Designing a nanobody against a Salmonella DUF2635 protein

The target is a DUF2635 domain-containing protein from Salmonella enterica.

Target sequence: MKTFFIKPAPGRMVRDPDTLEFLQPDGEEKPFTPYWCRRLDDGDVIEFDPNEAQPAVTAGKAKAAVVTAADVEKSA

Starting nanobody: QVQLVESGGGLVQAGGSLRLSCAASGSDFSLQFVGWYRQAPGKQREVVATSTILGLTMYADSVKGRFTISRDNDKNTVDLQMNNLKPEDTADYYCRATVLDSSGNILPYWGQGTQVTVSS

The predicted pose of the binder on its target:
């Protein structure tokens, strides 16, 4: 079964119908099902990439410091 | 404010193909969950195809293998390639997307719809 990572949209509380618990604010891995697609479609949850889920709070400052070695690695 | 505008609908013979396109316009927004819905005369609106921002897709059973949803996040477009069309695919087709605005709110938007008619 395919899975994806979702979290509640800002200000929303979303209950998992199988566990009966609220989805964690920071997000959880859930099966990619029609139920969760409905929650995406309603705007109650949002999908995120767990490898990029913690963006730096200094995004503006990070842009100014982009001339580091990371620029030469080329994200493919 | 975000607007969704569909194009590509029309009259086609059974077995033919059409490509629907949905373009989103506005300022300071990001499309999140996107999809195509349809409503035939006398029937309830149903989901046809959806795509998550990271590329997971889901299709109605009746269109699997014939329809393909695609999205271009840089151009803010959502397309639906419809192949091997059948008379039962005749419907108004609607683009729908949830949109993240600059304030962090996520809200759904609908397009106005485009008619697809498949003749036998």

However plausible they look, all the structures and binding effects here are computed, not measured.

Round 1 tries F33W in CDR1 (numbering runs sequentially along each chain), and the predicted hold on the target is looser than that of the starting design. The binder's Phe33 rests against Cys37, Leu40 and Asp41 on a target helix. Tryptophan is also aromatic, but its double ring may be too large for that spot. The variant cannot be placed reliably on the target, so crowding is only an inference.

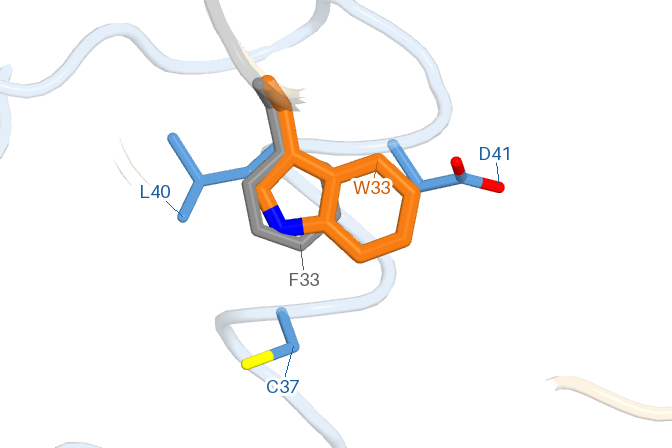
F33W is laid onto the earlier pose, with the old side chain in gray, the new one in orange, and target Cys37, Leu40 and Asp41 in blue. Each close-up shows one of several predicted models, with close polar atoms joined by dashes; the text goes by what most predictions agree on, which may be fewer bonds.

Round 2 makes L56V in CDR2, which should come out far behind the running best if tested. The binder's Leu56 lies against the target's Phe4 and Phe32. Valine is hydrophobic too, but it is shorter and branches closer to the backbone, so it may fail to reach both rings. No dependable binding arrangement emerges to check this against.

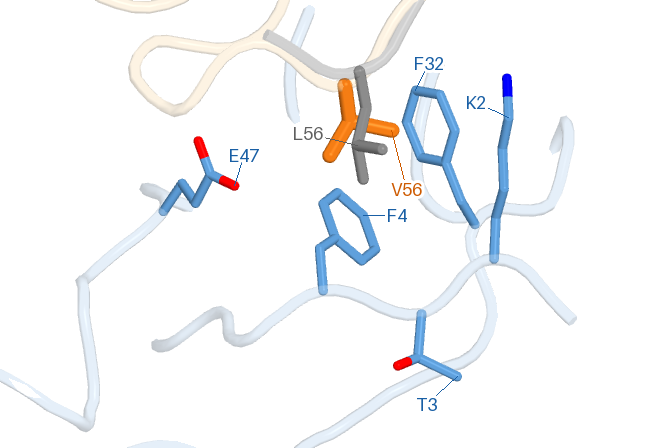
L56V is shown with target Phe4, Phe32 and Glu47.

In round 3, G104P in CDR3 behaves as an improved binder in the prediction. Gly104 only grazes the target's Pro10, whereas proline packs against it, and the binder's Ile106 gains a contact with target Gly43. The ring adds nonpolar surface and restricts the backbone, and either could help seat the loop. This variant becomes the running best.

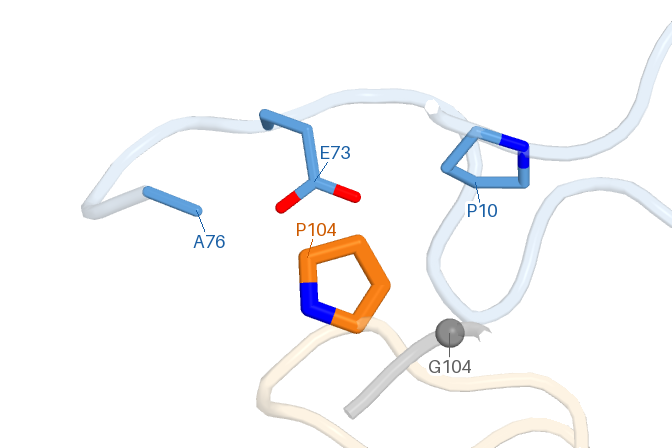
G104P is shown with target Pro10, Glu73 and Ala76.

Round 4 combines D28I and Q32L in CDR1 with P104G in CDR3, leaving the modelled grip far looser than the running best's. Beforehand, the binder's Asp28 has no lasting contact, its Gln32 just brushes target Ile46, and its Pro104 sits on target Pro10. The variant's position is uncertain. Undoing the proline probably costs something, but the loss cannot be divided among the three changes.

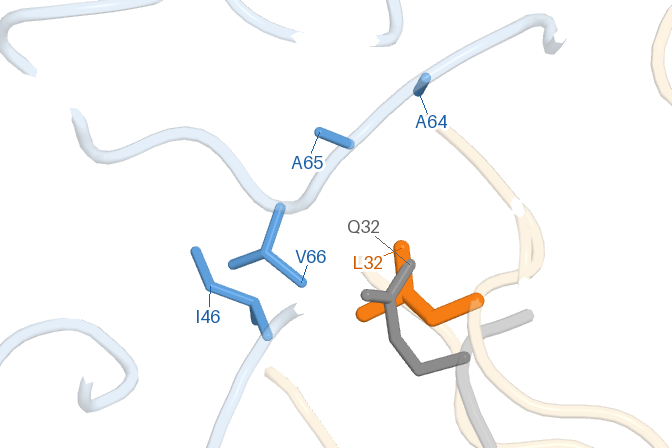
Q32L is shown with target Ile46, Ala64, Ala65 and Val66.

Round 5 brings T52H in CDR2 together with D101H and I106W in CDR3, and a test would be expected to put it far behind the running best. The binder's Thr52 packs against target Phe4 and Phe32 and hydrogen-bonds to Glu47. Its Ile106 touches target Ala9, Gly43 and Ile46, while its Asp101 has no steady partner. Large rings at two contact sites may be hard to accommodate, but there is no trustworthy complex and no single change can be blamed.

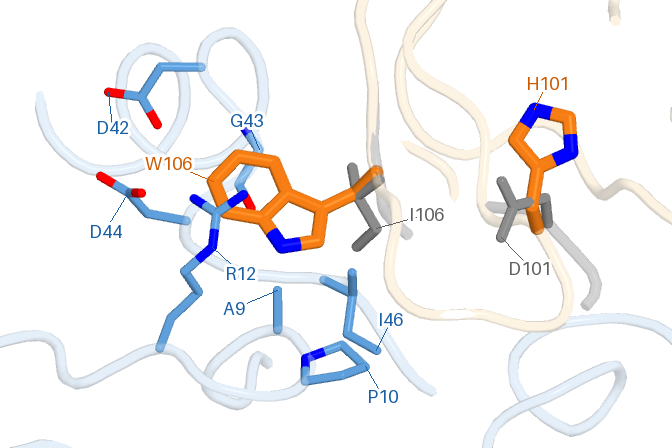
I106W and D101H are laid onto the earlier pose near target Ala9, Pro10, Gly43 and Ile46.

In round 6, T52R alone is modelled as a severely compromised binder. Threonine's compact side chain serves both the target's phenylalanine pair and its Glu47. Arginine could in principle pair with that glutamate, but it is probably too long for the space and a poor substitute for the close packing. Its own contacts cannot be assigned with confidence.

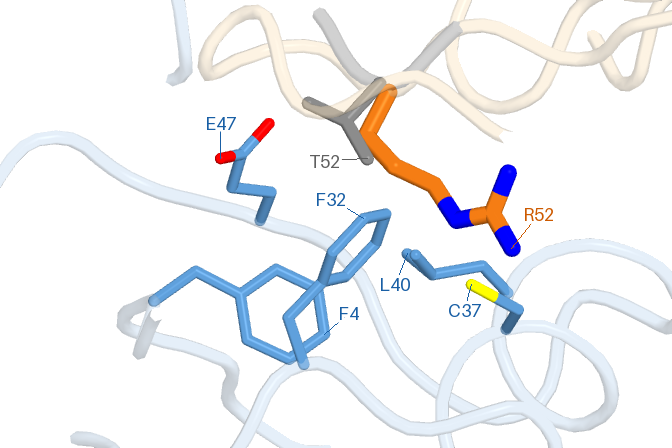
T52R is laid onto the earlier pose among target Phe4, Phe32, Leu40 and Glu47.

Round 7 tries L56R in CDR2, which leaves the predicted hold looser than the running best's. Arginine still lies against target Phe32 and adds a hydrogen bond to the backbone of Thr3, but it gives up leucine's contact with Phe4. The binder also shifts, and its Ile106 comes off target Ile46. The new bond apparently does not repay the lost packing.

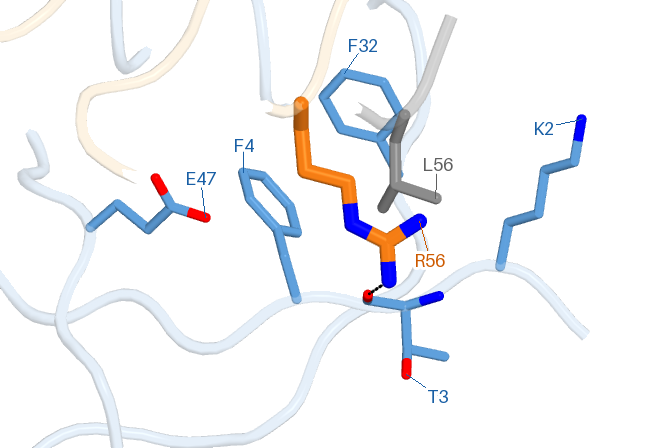
L56R is shown with target Thr3, Phe4 and Phe32.

Round 8 tries L56Q, which should also trail the running best in a test. Glutamine repeats the arginine pattern: it bonds to the target's Thr3 backbone, keeps Phe32 and loses Phe4, while the binder moves and its Ile106 leaves target Ile46. Since glutamine is neutral, charge alone is unlikely to be the problem. Taken with valine, these results suggest that position 56 needs both leucine's reach and its nonpolar tip.

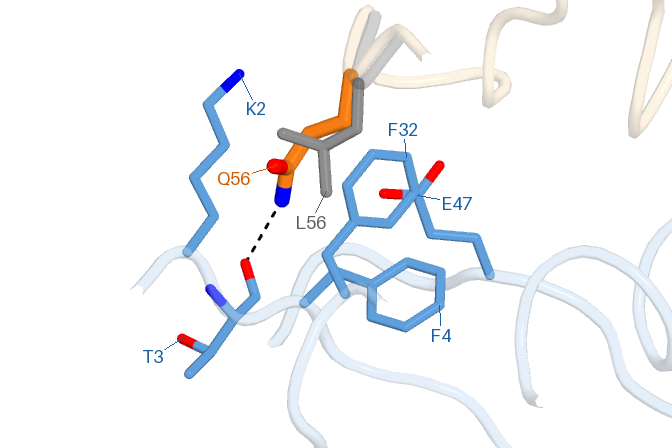
L56Q is shown with target Thr3, Phe4 and Phe32.

In round 9, T52S is computed to be a much poorer binder, with no well-defined placement on the target. Serine keeps the hydroxyl that could bond to target Glu47 and lacks only threonine's methyl group. That methyl may supply packing against Phe4 and Phe32, or keep the hydroxyl pointing the right way. With both a larger and a smaller residue faring badly, this site seems to depend on an exact fit.

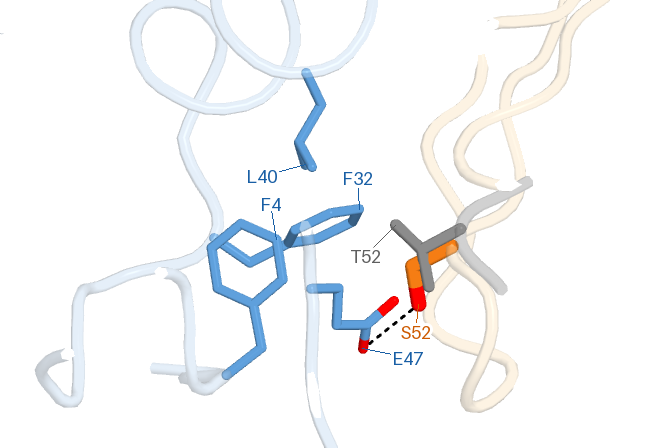
T52S is shown with target Phe4, Phe32, Leu40 and Glu47.

Round 10 makes P108K in CDR3, and the predicted hold is tighter than the running best's. Pro108 has no persistent contact, whereas lysine, in a shifted pose, lies along target Asp42 and hydrogen-bonds to its backbone. A positive charge plausibly suits this acidic end of the helix, although no salt bridge appears. Lys108 is carried forward along with Pro104.

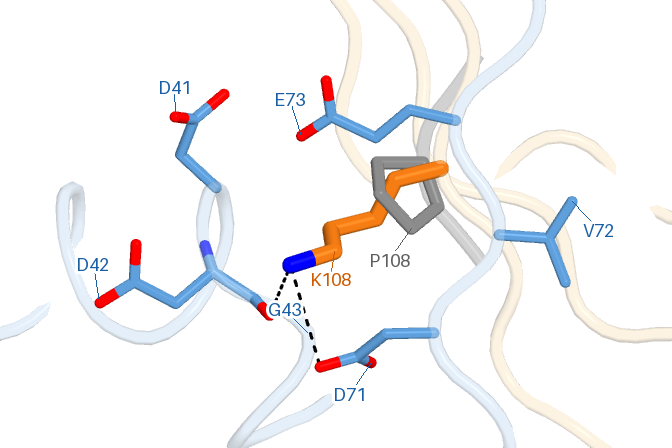
P108K is shown near target Asp41, Asp42 and Gly43, with the old binder laid onto the new pose.

Round 11 tries P104D, which would be expected to fall far behind the running best. At this stage the binder's Pro104 packs against target Pro10 and Val67, while aspartate manages only a glancing touch on Pro10. A carboxylate is a poor partner for these nonpolar side chains, and the loop may also miss proline's stiffness.

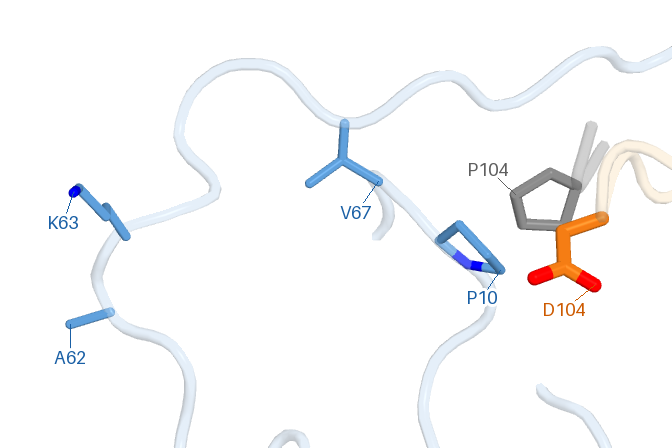
P104D is shown with target Pro10, Lys63 and Val67.

In round 12, I53L and M58T in CDR2 plus I106V in CDR3 give an improved binder in the prediction. Position 53 keeps its backbone hydrogen bond to target Glu47. Met58 reaches target Phe32, Thr33, Pro34 and Cys37, whereas threonine touches only Phe32. Valine at 106 keeps target Gly43 and trades Ile46 for Ala9. The binder settles differently, and its Phe33 loses target Cys37. These contacts do not readily explain the gain, and no one change can take the credit. All three join the running best.

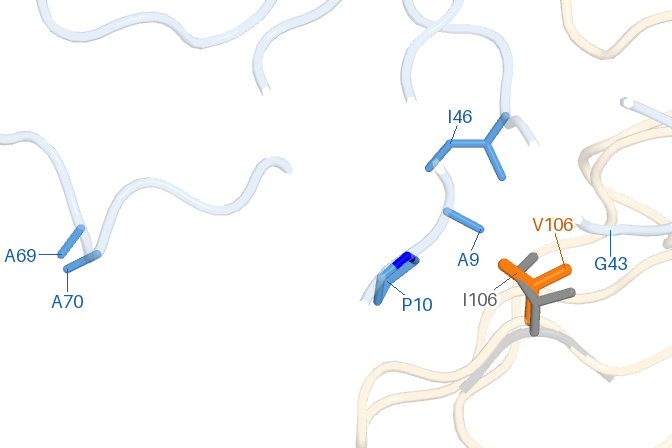
I106V is shown with target Ala9, Pro10, Gly43 and Ile46.

Round 13 makes R96Q in CDR3, leaving the computed grip far looser than the running best's. The binder's Arg96 forms a salt bridge with target Asp41, packs against it and hydrogen-bonds to its backbone. The shorter, neutral glutamine hardly reaches it. The binder shifts, and its Lys108 abandons target Asp42 to make those same interactions with Asp41. That replacement apparently falls well short of having both aspartates engaged.

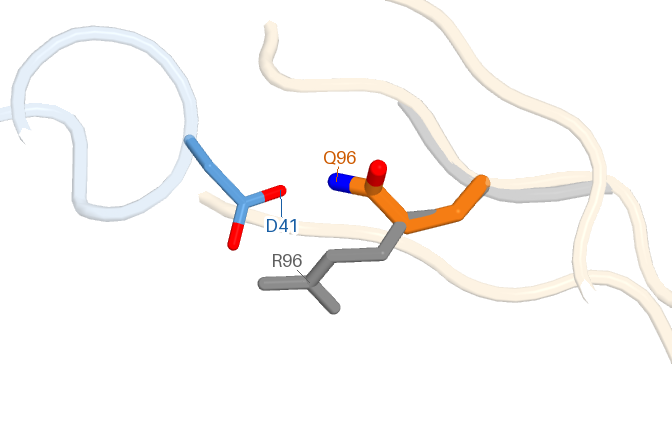
R96Q is shown with target Asp41, with the old binder laid onto the new pose.

Round 14 tries T57L in CDR2, which should test about level with the running best. Both threonine and leucine only skim target Phe32, so the extra hydrophobic surface seems to find little use. The binder's Arg96 loses its packing against Asp41, though not its polar links, with no clear net effect. Thr57 stays.

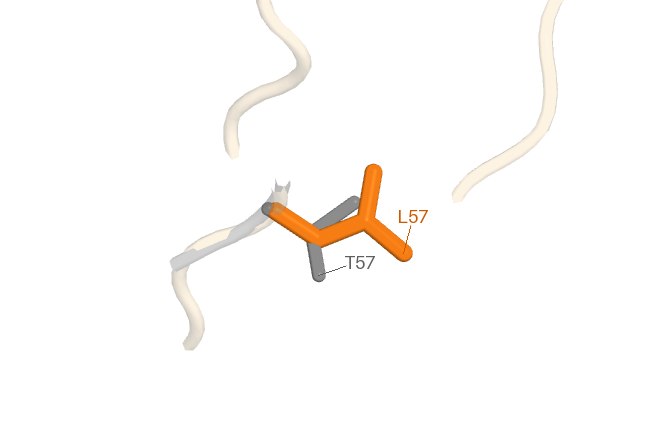
T57L is shown with no target residue near enough to be drawn.

In round 15, P104Y behaves as a compromised binder in the model. Proline sits against target Pro10, but tyrosine, for all its size, scarcely meets it, and the binder moves. Glycine, aspartate and tyrosine all rank below proline here, which points to its compact ring or its backbone constraint as the useful feature.

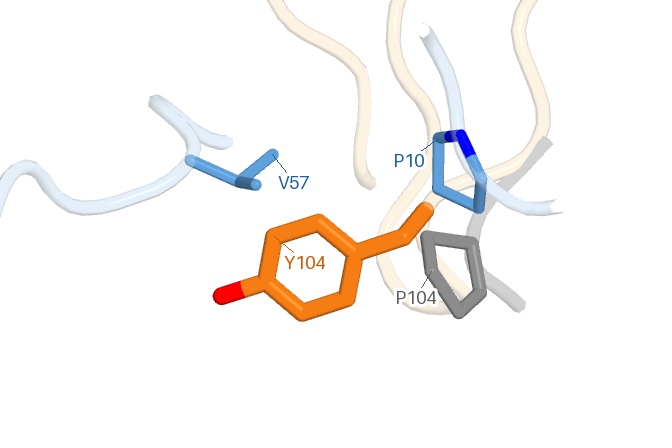
P104Y is shown with target Pro10 and Val57, with the old binder laid onto the new pose.

Round 16 makes L53R in CDR2, leaving the predicted hold about as it was. The backbone hydrogen bond to target Glu47 survives, and arginine adds a salt bridge to target Glu52. An ion pair can gain little once the cost of shedding water and fixing a flexible side chain is paid, which may be the case here. The running best keeps Leu53.

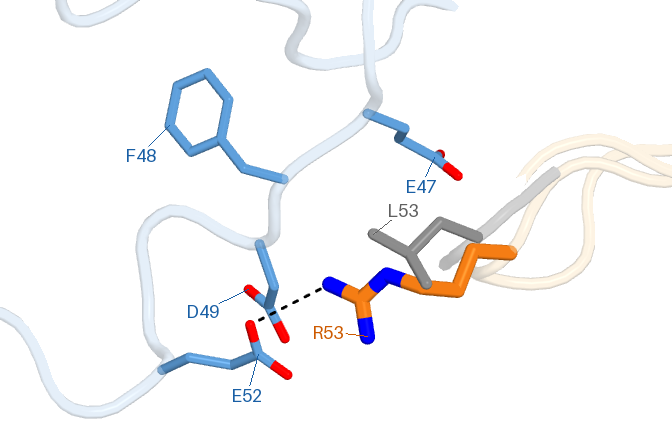
L53R is shown with target Glu47, Phe48, Asp49 and Glu52.

Round 17 tries T98Y in CDR3, which should land far behind the running best if tested. The binder's Thr98 packs against target Asp41, a residue also engaged by the binder's Phe33, Tyr37 and Arg96. A tyrosine ring probably overcrowds that cluster, although the variant yields no reliable complex to confirm it.

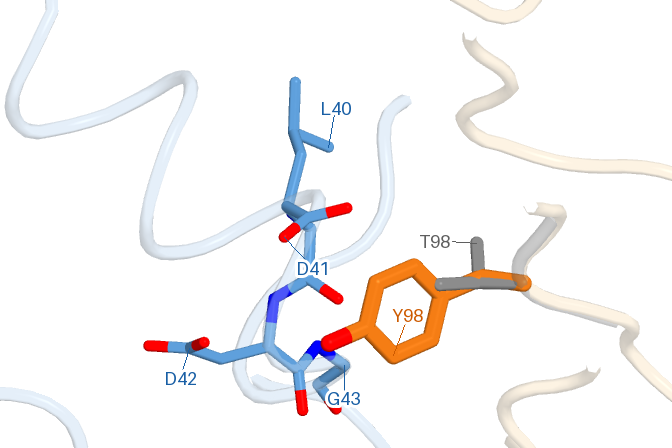
T98Y is laid onto the earlier pose beside target Leu40, Asp41, Asp42 and Gly43.

In round 18, V106I in CDR3 is predicted to bind about as well as the running best. Both residues contact target Ala9 and Gly43, so the extra carbon seems to matter little. This reversal also suggests that I106V was not the main source of the gain in round 12. Val106 stays.

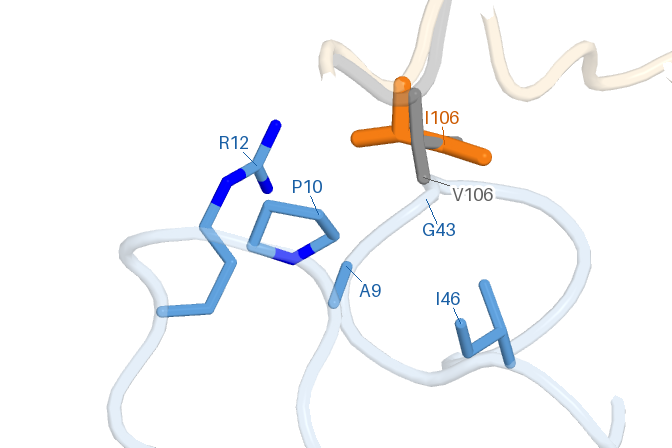
V106I is shown with target Ala9, Pro10, Gly43 and Ile46.

The best design overall is the one from round 12, carrying I53L, M58T, G104P, I106V and P108K. It is predicted to bind far better than the starting nanobody, and its interface is modelled with confidence.

Final nanobody: QVQLVESGGGLVQAGGSLRLSCAASGSDFSLQFVGWYRQAPGKQREVVATSTLLGLTTYADSVKGRFTISRDNDKNTVDLQMNNLKPEDTADYYCRATVLDSSPNVLKYWGQGTQVTVSS

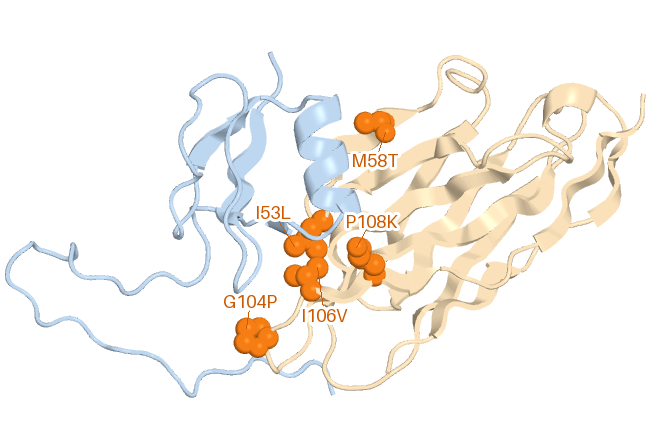
The whole final complex is shown with the target in pale blue, the binder in pale orange, and side chains that differ from the start as orange spheres.

Against this target, the predictions favor a binder that meets the acidic end of the helix with positive side chains: Arg96 on target Asp41 and Lys108 on target Asp42. Around them, the binder's framework Tyr37 hydrogen-bonds to Asp41, a small Thr98 packs against it, and Phe33 covers target Leu40 and Asp41. Larger rings at 33 or 98 are disfavored, as is glutamine in place of the arginine.

At the target's Phe4 and Phe32, the predictions favor closely fitted CDR2 side chains: threonine at 52, which also bonds to target Glu47, and leucine at 56, with Thr58 alongside. Avoid lengthening or trimming residue 52, and avoid shorter or polar residues at 56, even ones that add a hydrogen bond. The binder's Leu53 and Leu54 hold target Glu47 through their backbones, and there is some freedom of side chain at 53 and 57.

Along the target's loops, the predictions favor compact nonpolar CDR3 residues: valine or isoleucine at 106 against target Ala9 and Gly43, and proline at 104 against target Pro10, where the flexible, acidic and bulky aromatic alternatives are best avoided.